The target is DNA polymerase V from Enterobacterales, an error-prone polymerase that copies past damaged DNA; the chain used here may be only one domain of it.

Target sequence: MPRRSDIPVAFDAAMKRDAAGRYTVTVRDFIHQLTAVNHHFSPSQANAWIRQYKISWRLYEEGEHGFNIYSRYNPN

The binder is a nanobody, numbered sequentially along the chain shown. Starting binder sequence: QVQLQESGGGLVQAGGSLRLSCAASGRTFSLAAMGWFRKAPGKEREFVAAIKLLGGSTYYADSVKGRFAFSRDNAKNTVYLQMNSLKPEDTAVYYCVAAKVSRRDLSLESRYNYWGQGTQVTVSS

Predicted complex (target, then binder):
Amino acid sequence: MPRRSDIPVAFDAAMKRDAAGRYTVTVRDFIHQLTAVNHHFSPSQANAWIRQYKISWRLYEEGEHGFNIYSRYNPN
Amino acid sequence: QVQLQESGGGLVQAGGSLRLSCAASGRTFSLAAMGWFRKAPGKEREFVAAIKLLGGSTYYADSVKGRFAFSRDNAKNTVYLQMNSLKPEDTAVYYCVAAKVSRRDLSLESRYNYWGQGTQVTVSS
């Protein structure tokens, strides 16, 4: 059984920092990282998890079929 | 908040060119997309062009494809609309717009949180 504690680890593994200092996670990369730890999320499940557990992150860009991009910026 | 300042409008003969500029100020790091709409007398406001600020993808209304080019200055929060082969039907007030979220279908007015005051473009025969 895959552990629920692996899901935040997969999210952190998908995190990238761009040239402007913005942290981003794409749903596509998050799903790929989840699969590596035996979690098989649909885009719908991945988006729901991000909205529920990553409250300082916001939707930045909508993608087709729910392959969205989330960002975290200057939370002060 | 974000403030948008357009410039570069004016009077030009048909077949001519103009370059519009839009400078964004304020909390510009929160922006995900920018674009242009236009309003001509007796017509509804219509989408002209948009750019996604991540990746730089551009989108154009069919009526301006191949004649207008959207670009961004990497060093500034400024975008440009190069308008070539201008026609009398391009006469309008052009509004710079910006969005906090790059949602699907950037041609919709409801996508945009911030609107400039507009700049007049007049194309004479």
């Amino acid at each position: 059984m895959p552990r629920r504690s692996d899901i935040p680890v997969a999210f952190d593994a998908a995190m990238k920092r761009d040239a402007a200092g913005r942290y981003t996670v794409t749903v596509r990369d998050f799903i790929h990282q989840l699969t590596a730890v035996n979690h098989h999320f649909s885009p719908s499940q991945a988006n729901a998890w991000i909205r529920q557990y990553k409250i300082s992150w916001r939707l930045y860009e909508e993608g087709e079929h729910g392959f969205n991009i989330y960002s975290r910026y200057n939370p002060n | 908040q974000v403030q948008l300042q357009e410039s570069g409008g004016g009077l030009v003969q048909a077949g001519g060119s103009l370059r519009l500029s839009c400078a964004a100020s304020g909390r510009t790091f929160s922006l995900a997309a920018m674009g242009w709409f236009r309003k001509a007398p007796g017509k509804e406001r219509e989408f002209v062009a948009a750019i996604k600020l991540l990746g730089g993808s551009t989108y154009y209304a069919d009526s301006v494809k191949g004649r207008f080019a959207f670009s961004r200055d990497n060093a500034k929060n400024t975008v440009y609309l190069q308008m070539n082969s201008l026609k009398p039907e391009d006469t309008a007030v052009y509004y710079c717009v910006a969005a906090k979220v790059s949602r699907r279908d950037l041609s919709l007015e409801s996508r945009y949180n911030y609107w400039g005051q507009g700049t007049q473009v007049t194309v004479s025969s």

The site on the target combines strand residues, among them D18, R22, R58, L59, Y60, E61 and I69, with loop residues such as A20, E62, G63, E64 and N74. Two features stand out: a greasy and aromatic patch formed by L59, Y60 and I69, and a run of acidic side chains at E61, E62 and E64. The target's R22 and R58 add positive charge nearby.

The starting binder meets this site with all three CDRs. In CDR1, the backbones of F29, S30 and L31 hydrogen-bond to the target's R22, R58 and Y60, while A32 rests against Y60. In CDR2, L54 lies on Y60 and K52 forms a salt bridge with E61. In CDR3, K100 makes a backbone hydrogen bond to R58, V101 covers L59, S102 pairs backbone to backbone with Y60 and E62, and R103 and R104 both lean on E62, R103 with a salt bridge.

The structures are computed, and so is every effect described below: each reflects how a structure prediction model rates the interface, and no experiment has confirmed any of them.

Candidate 1: S57R and S102V

The candidate puts S57R in CDR2 and S102V in CDR3 of the starting binder. The predicted effect on the binder's hold on the target is neither tighter nor looser, so the starting binder remains the incumbent. Position 57 has no steady target contact with either side chain. V102 keeps the backbone pairing with the target's Y60 and E62 and still covers E61, though the backbone hydrogen bond from R104 to E62 disappears. The pairing at 102 comes from the backbone, which probably explains why it survives the loss of serine's hydroxyl.

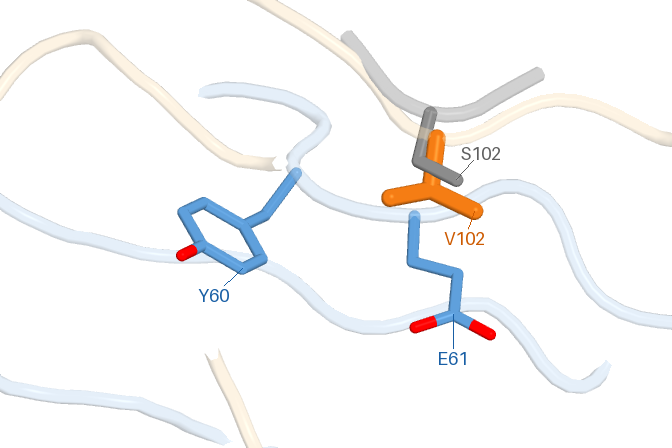
Close-up of S102V, with the old side chain gray, the new one orange and the target's Y60 and E61 blue. Each close-up shows one of several predicted models, with close polar atoms joined by dashes; the text counts only contacts that most of the models share.

Candidate 2: K100V and S102A

Both mutations, K100V and S102A, fall in CDR3. Versus the incumbent, this variant is probably the stronger binder, and it becomes the new incumbent. The listed contacts hold steady: residue 100 keeps its backbone hydrogen bond to the target's R58, and residue 102 keeps its pairing with Y60 and E62 and its packing on E61. One plausible reason for the gain is that K100V removes a positive charge close to R58, which is also positive. The two mutations arrive together, so their shares can't be separated.

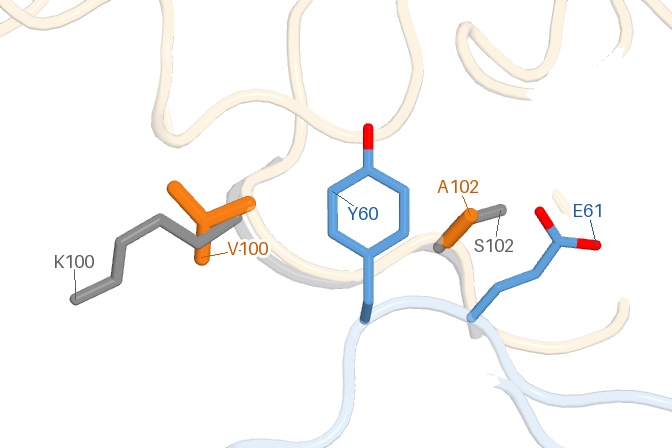
Close-up of K100V and S102A beside the target's Y60 and E61.

Candidate 3: L54F and A102W

Here CDR2 takes L54F and CDR3 takes A102W. The model flags a large possible affinity loss, and the incumbent stays. F54 still packs on the target's Y60 and I69, and W102 retains the contacts of A102. The damage appears next door, where R104 loses both its backbone hydrogen bond to E62 and its packing there. Tryptophan is far larger than alanine and may disturb the neighbouring loop, but L54F could contribute too.

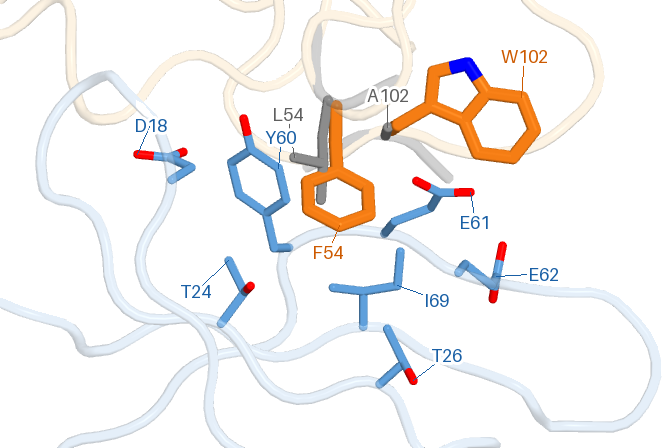
Close-up of L54F and A102W near the target's Y60, E61, E62 and I69.

Candidate 4: S30F and V101D

S30F changes CDR1 and V101D changes CDR3. The predicted consequence is severely weakened binding, and the incumbent is kept. In the incumbent, S30 gives a backbone hydrogen bond to the target's R58 and V101 packs on L59. The model settles on no reliable pose for the variant, so its new contacts can't be read. A likely contributor is V101D, which sets a charged side chain where a greasy one had met a leucine.

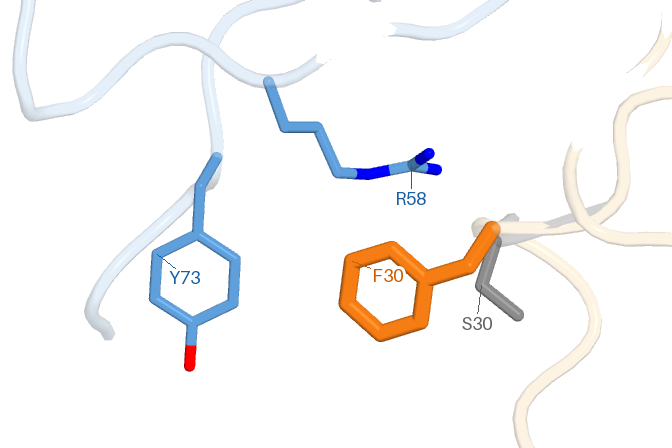
Close-up of S30F, laid onto the earlier design's pose, with the target's R58 and Y73.

Candidate 5: F29I and R103V

F29I sits in CDR1 and R103V in CDR3. For binding to the target, the pair is predicted to be strongly detrimental, leaving the incumbent in place. I29 keeps the backbone hydrogen bond to the target's R22. V103 still packs on E62, but the salt bridge that R103 made there is gone. Valine carries no charge to answer the glutamate, which may account for part of the loss; the smaller, non-aromatic side chain at 29 may account for some as well.

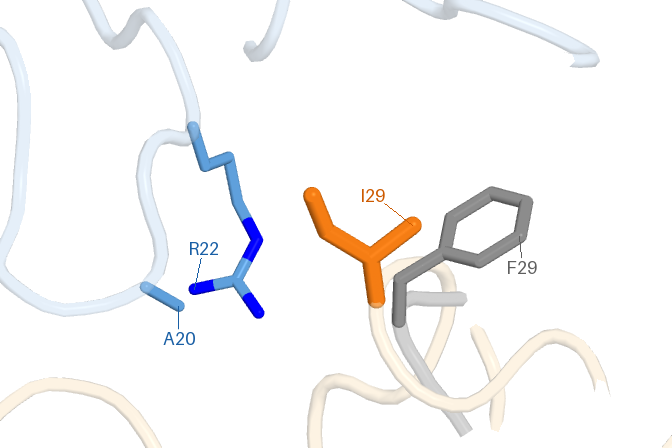
Close-up of F29I beside the target's A20 and R22.

Candidate 6: L54M and V101A

This candidate carries L54M in CDR2 and V101A in CDR3. Under it, interaction with the target is expected to be disfavoured, and the incumbent holds. M54 covers the target's Y60 and I69 much as L54 does. A101, in contrast, only grazes L59 and Y60, where V101 packs firmly on L59. R104 also loses its packing on E64. Alanine's smaller greasy surface at 101 is the likelier weakness, though L54M isn't cleared.

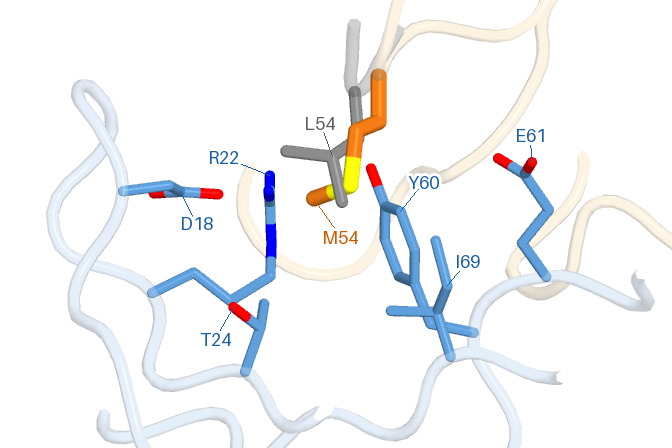
Close-up of L54M with the target's D18, Y60, E61 and I69.

Candidate 7: A102L and R104S

Both mutations, A102L and R104S, are in CDR3. The predicted change is a much looser hold on the target, so the incumbent stands. Before the swap, A102 pairs with the target's Y60 and E62 and packs on E61, while R104 hydrogen-bonds through its backbone to E62 and lies over E62, G63 and E64. The variant yields no dependable pose. Serine is much shorter than arginine and would probably cover less of that loop, but the bulkier L102 is an equally open suspect.

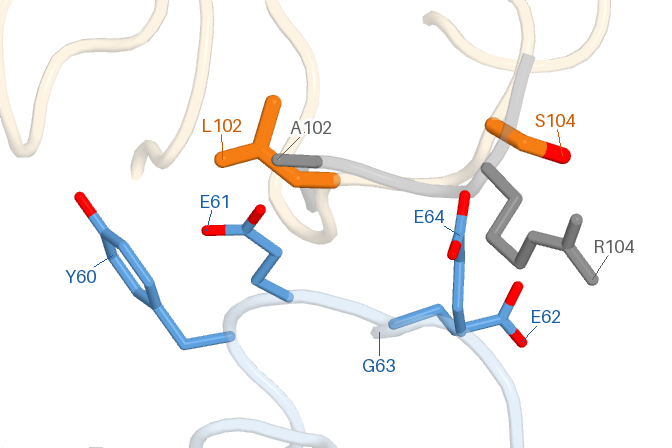
Close-up of A102L and R104S near the target's Y60, E61, E62, G63 and E64.

Candidate 8: S30W and R103K

CDR1 takes S30W and CDR3 takes R103K. Versus the incumbent, this variant is probably the weaker binder and is not carried forward. W30 keeps the backbone hydrogen bond to the target's R58 and adds packing on R58, Y73 and N74. K103 still packs on E62, yet the modelled salt bridge is absent even though lysine is also positive. The added contact at 30 evidently doesn't compensate, and the lost salt bridge may be why.

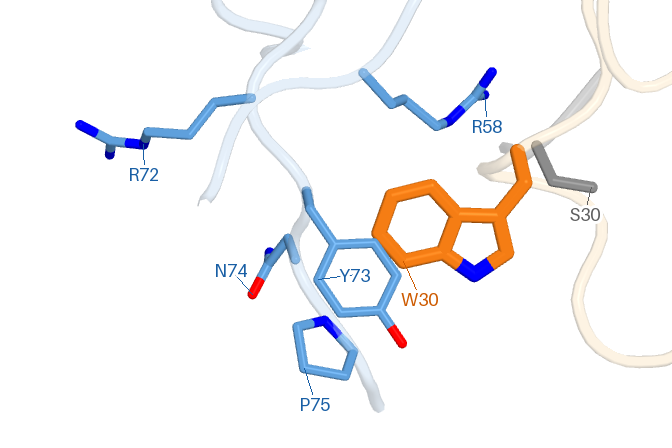
Close-up of S30W with the target's R58, Y73 and N74.

Candidate 9: S30G and R103G

The same two positions now become glycine, as S30G and R103G. The flag is a possible affinity loss, and the incumbent is unchanged. G30 preserves the backbone hydrogen bond to the target's R58, as expected for a contact that needs no side chain. G103 has only a faint touch on E62 and no salt bridge. Losing both the charge and the bulk of R103 is the more probable cause.

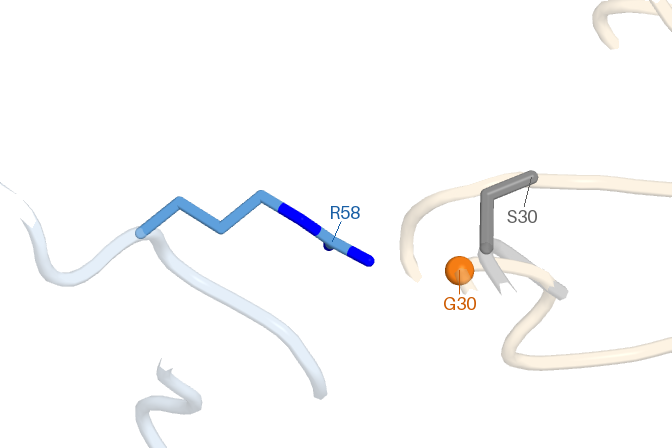
Close-up of S30G beside the target's R58.

Candidate 10: R27Y and A32M

Both mutations, R27Y and A32M, belong to CDR1. The predicted consequence is much weaker binding, and the incumbent remains. R27 makes only slight contact with the target's Y73, whereas A32 packs on Y60. No trustworthy pose emerges for the variant. Methionine is much larger than alanine and may not fit against Y60, although R27Y could also play a part.

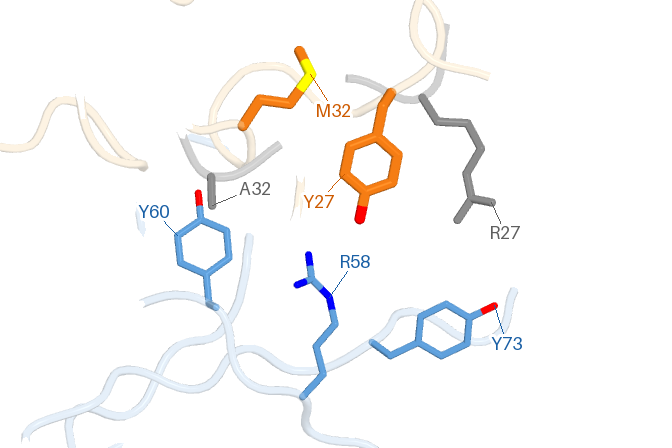
Close-up of R27Y and A32M, laid onto the earlier design's pose, with the target's R58, Y60 and Y73.

Candidate 11: L53V and N113D

L53V lies in CDR2 and N113D in CDR3. For binding to the target, the combination is predicted to be beneficial, and it becomes the new incumbent. L53 brushes the target's Y60; V53 brushes Y60 and R22. Residue 113 has no steady target contact before or after. Differences this small don't explain the gain, and neither mutation can be credited alone.

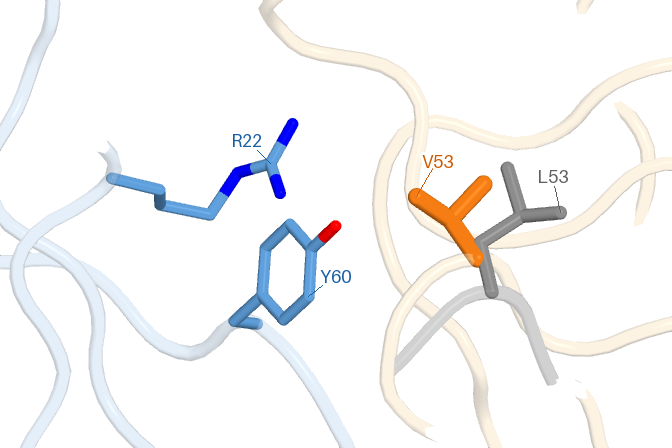
Close-up of L53V with the target's R22 and Y60.

Candidate 12: V53A and L54A

Two neighbours in CDR2 are cut back, V53A and L54A. Under this variant, interaction with the target is predicted to be strongly disfavoured, so the incumbent stays. A53 still touches the target's Y60 lightly but no longer reaches R22. The larger change is at 54, where L54 packs on Y60 and I69 and A54 makes only light contact with Y60, E61 and I69. Lost greasy surface is the probable reason.

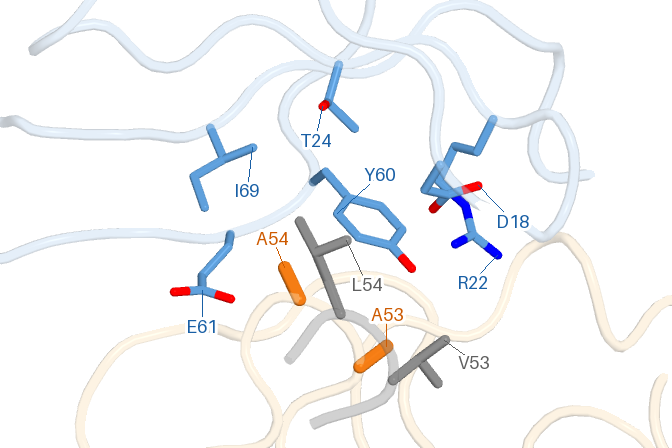
Close-up of V53A and L54A near the target's R22, Y60, E61 and I69.

Candidate 13: V101I and A102G

CDR3 takes V101I and A102G. The predicted effect is a looser hold on the target, and the incumbent is retained. I101 still packs on the target's L59. G102 keeps the backbone pairing with Y60 and E62 but gives up the packing on E61, and F29 loses its contact with N74. Glycine has no side chain to cover E61, which may matter here; the larger I101 can't be excluded.

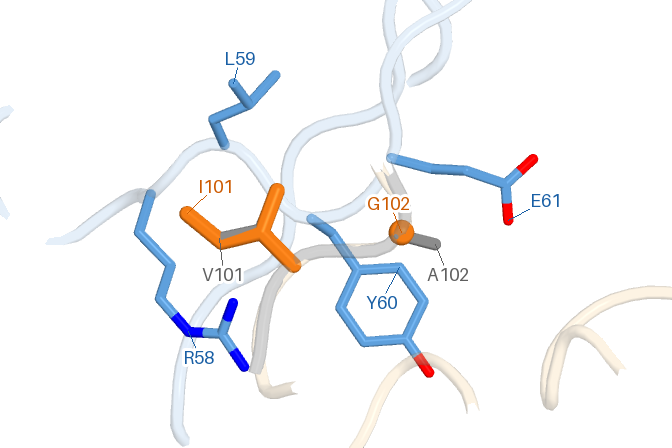
Close-up of V101I and A102G with the target's L59, Y60 and E61.

Candidate 14: S30N and L31F

Both mutations, S30N and L31F, are in CDR1. Versus the incumbent, the variant is probably the weaker binder and goes no further. N30 hydrogen-bonds to the target's R58 and also packs on it, while F31 keeps the backbone hydrogen bond to Y60. On paper nothing is lost, so the contacts don't explain the result.

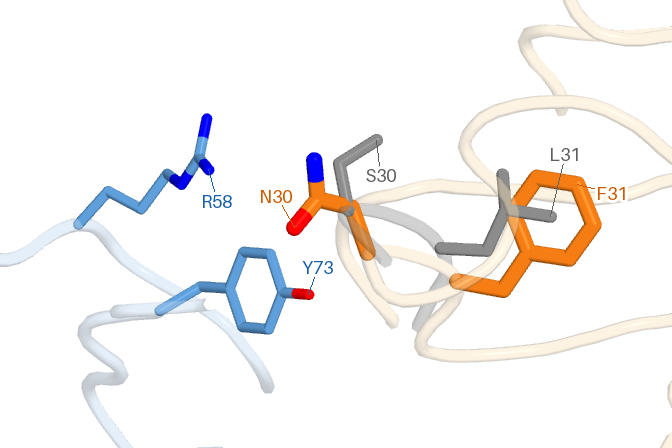
Close-up of S30N and L31F beside the target's R58 and Y73.

Candidate 15: A32Y and A102I

Two alanines are enlarged, A32Y in CDR1 and A102I in CDR3. The model flags a large possible affinity loss, and the incumbent stands. A32 normally packs on the target's Y60, and A102 pairs with Y60 and E62 while covering E61. The variant has no pose firm enough to interpret. Both new side chains are much bulkier, so crowding is a reasonable inference, without showing which one matters more.

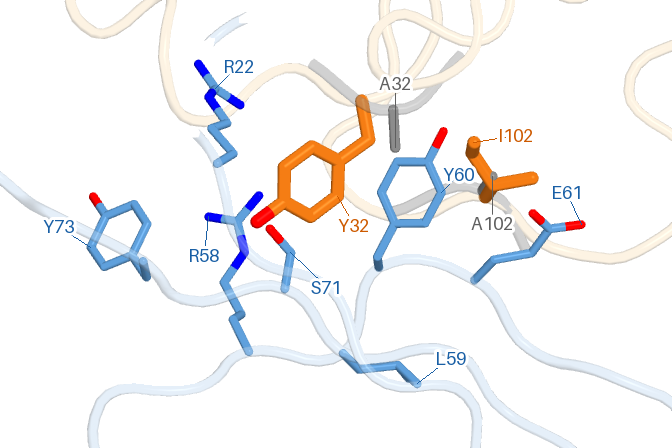
Close-up of A32Y and A102I near the target's L59, Y60 and E61.

Candidate 16: A32M and L54V

A32M returns in CDR1, now joined by L54V in CDR2. The predicted consequence is badly weakened binding, and the incumbent is kept. In the incumbent, A32 packs on the target's Y60, and L54 on Y60 and I69. Again the model finds no convincing pose. Extra bulk at 32 may be the problem, while V54 offers less greasy surface than leucine; the pair leaves both possibilities open.

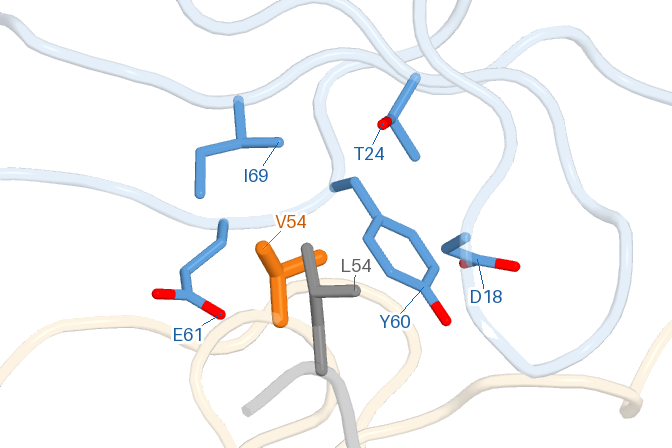
Close-up of L54V with the target's D18, Y60, E61 and I69.

Candidate 17: G55N and R104L

G55N is in CDR2 and R104L in CDR3. For binding to the target, the pair is predicted to be beneficial, and it becomes the new incumbent. Position 55 has no steady target contact either way. L104 keeps the backbone hydrogen bond to the target's E62 and packs on E62, G63 and E64, where R104 had packed on E62 and E64. Leucine gives up a positive charge beside two glutamates, so the gain may owe more to packing than to charge, if it comes from this position at all.

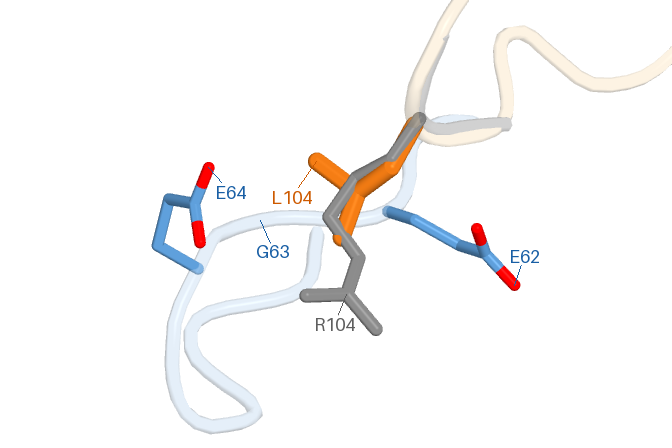
Close-up of R104L with the target's E62, G63 and E64.

Candidate 18: F29D and L104R

F29D changes CDR1, and L104R restores the earlier arginine in CDR3. Under this variant, interaction with the target is expected to be strongly disfavoured, and the incumbent remains. F29 packs on the target's A20, G21, R22 and N74; D29 keeps only the backbone hydrogen bond to R22. R104 gains a salt bridge with E64 but loses the contact with G63. The new salt bridge doesn't rescue the design, and the lost aromatic packing at 29 is a likely reason.

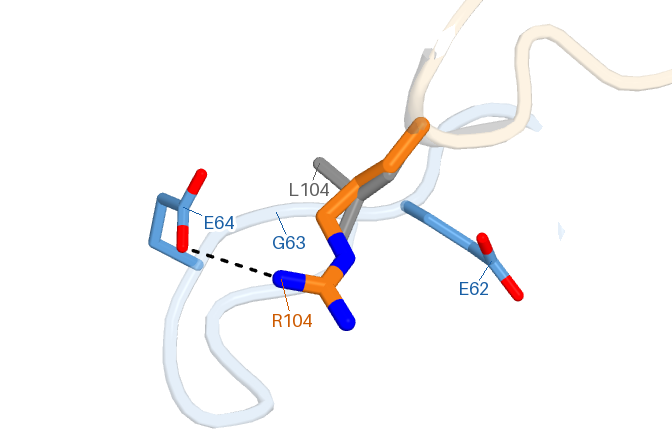
Close-up of L104R with the target's E62, G63 and E64.

The overall best design is the incumbent from candidate 17, carrying L53V, G55N, K100V, S102A, R104L and N113D. It is predicted to bind far better than the starting binder.

Final binder sequence: QVQLQESGGGLVQAGGSLRLSCAASGRTFSLAAMGWFRKAPGKEREFVAAIKVLNGSTYYADSVKGRFAFSRDNAKNTVYLQMNSLKPEDTAVYYCVAAVVARLDLSLESRYDYWGQGTQVTVSS

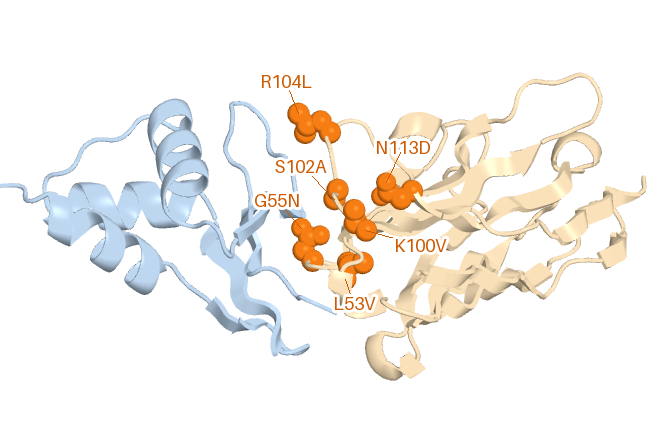
The whole final complex, with the target pale blue, the binder pale orange and the side chains that differ from the start shown as orange spheres.

What this target wants from a binder

The predictions favor a greasy centre with well-placed backbone contacts around it. Keep L54 over the target's Y60 and I69: phenylalanine, methionine, alanine and valine all appear in weaker candidates, though always with a partner mutation. Keep V101 on L59, since aspartate, alanine and isoleucine fare no better there. F29 should stay aromatic, as isoleucine and aspartate both accompany large losses.

Small side chains suit two positions. A32 against Y60 is never successfully replaced by methionine or tyrosine. At 102, alanine belongs to a gain and valine to a draw, while glycine, leucine, isoleucine and tryptophan all sit in weaker designs. The backbone pairing with Y60 and E62 is worth protecting.

Charge helps selectively. R103 pairs with E62, and valine, lysine and glycine all coincide with losses. At 104, by contrast, leucine is favored over arginine within the pairs tried, despite the glutamates nearby, and serine does poorly. Near R58, valine at 100 looks preferable to lysine, though only in combination with S102A.

Avoid adding bulk at 32 or 102, trimming 54, or placing acid at 29 or 101. Leave S30 alone too: phenylalanine, tryptophan, glycine and asparagine all come with weaker predictions, even when new contacts form. The gains involving 53, 55 and 113 lack a clear contact-based explanation, and testing those mutations singly would show which ones matter.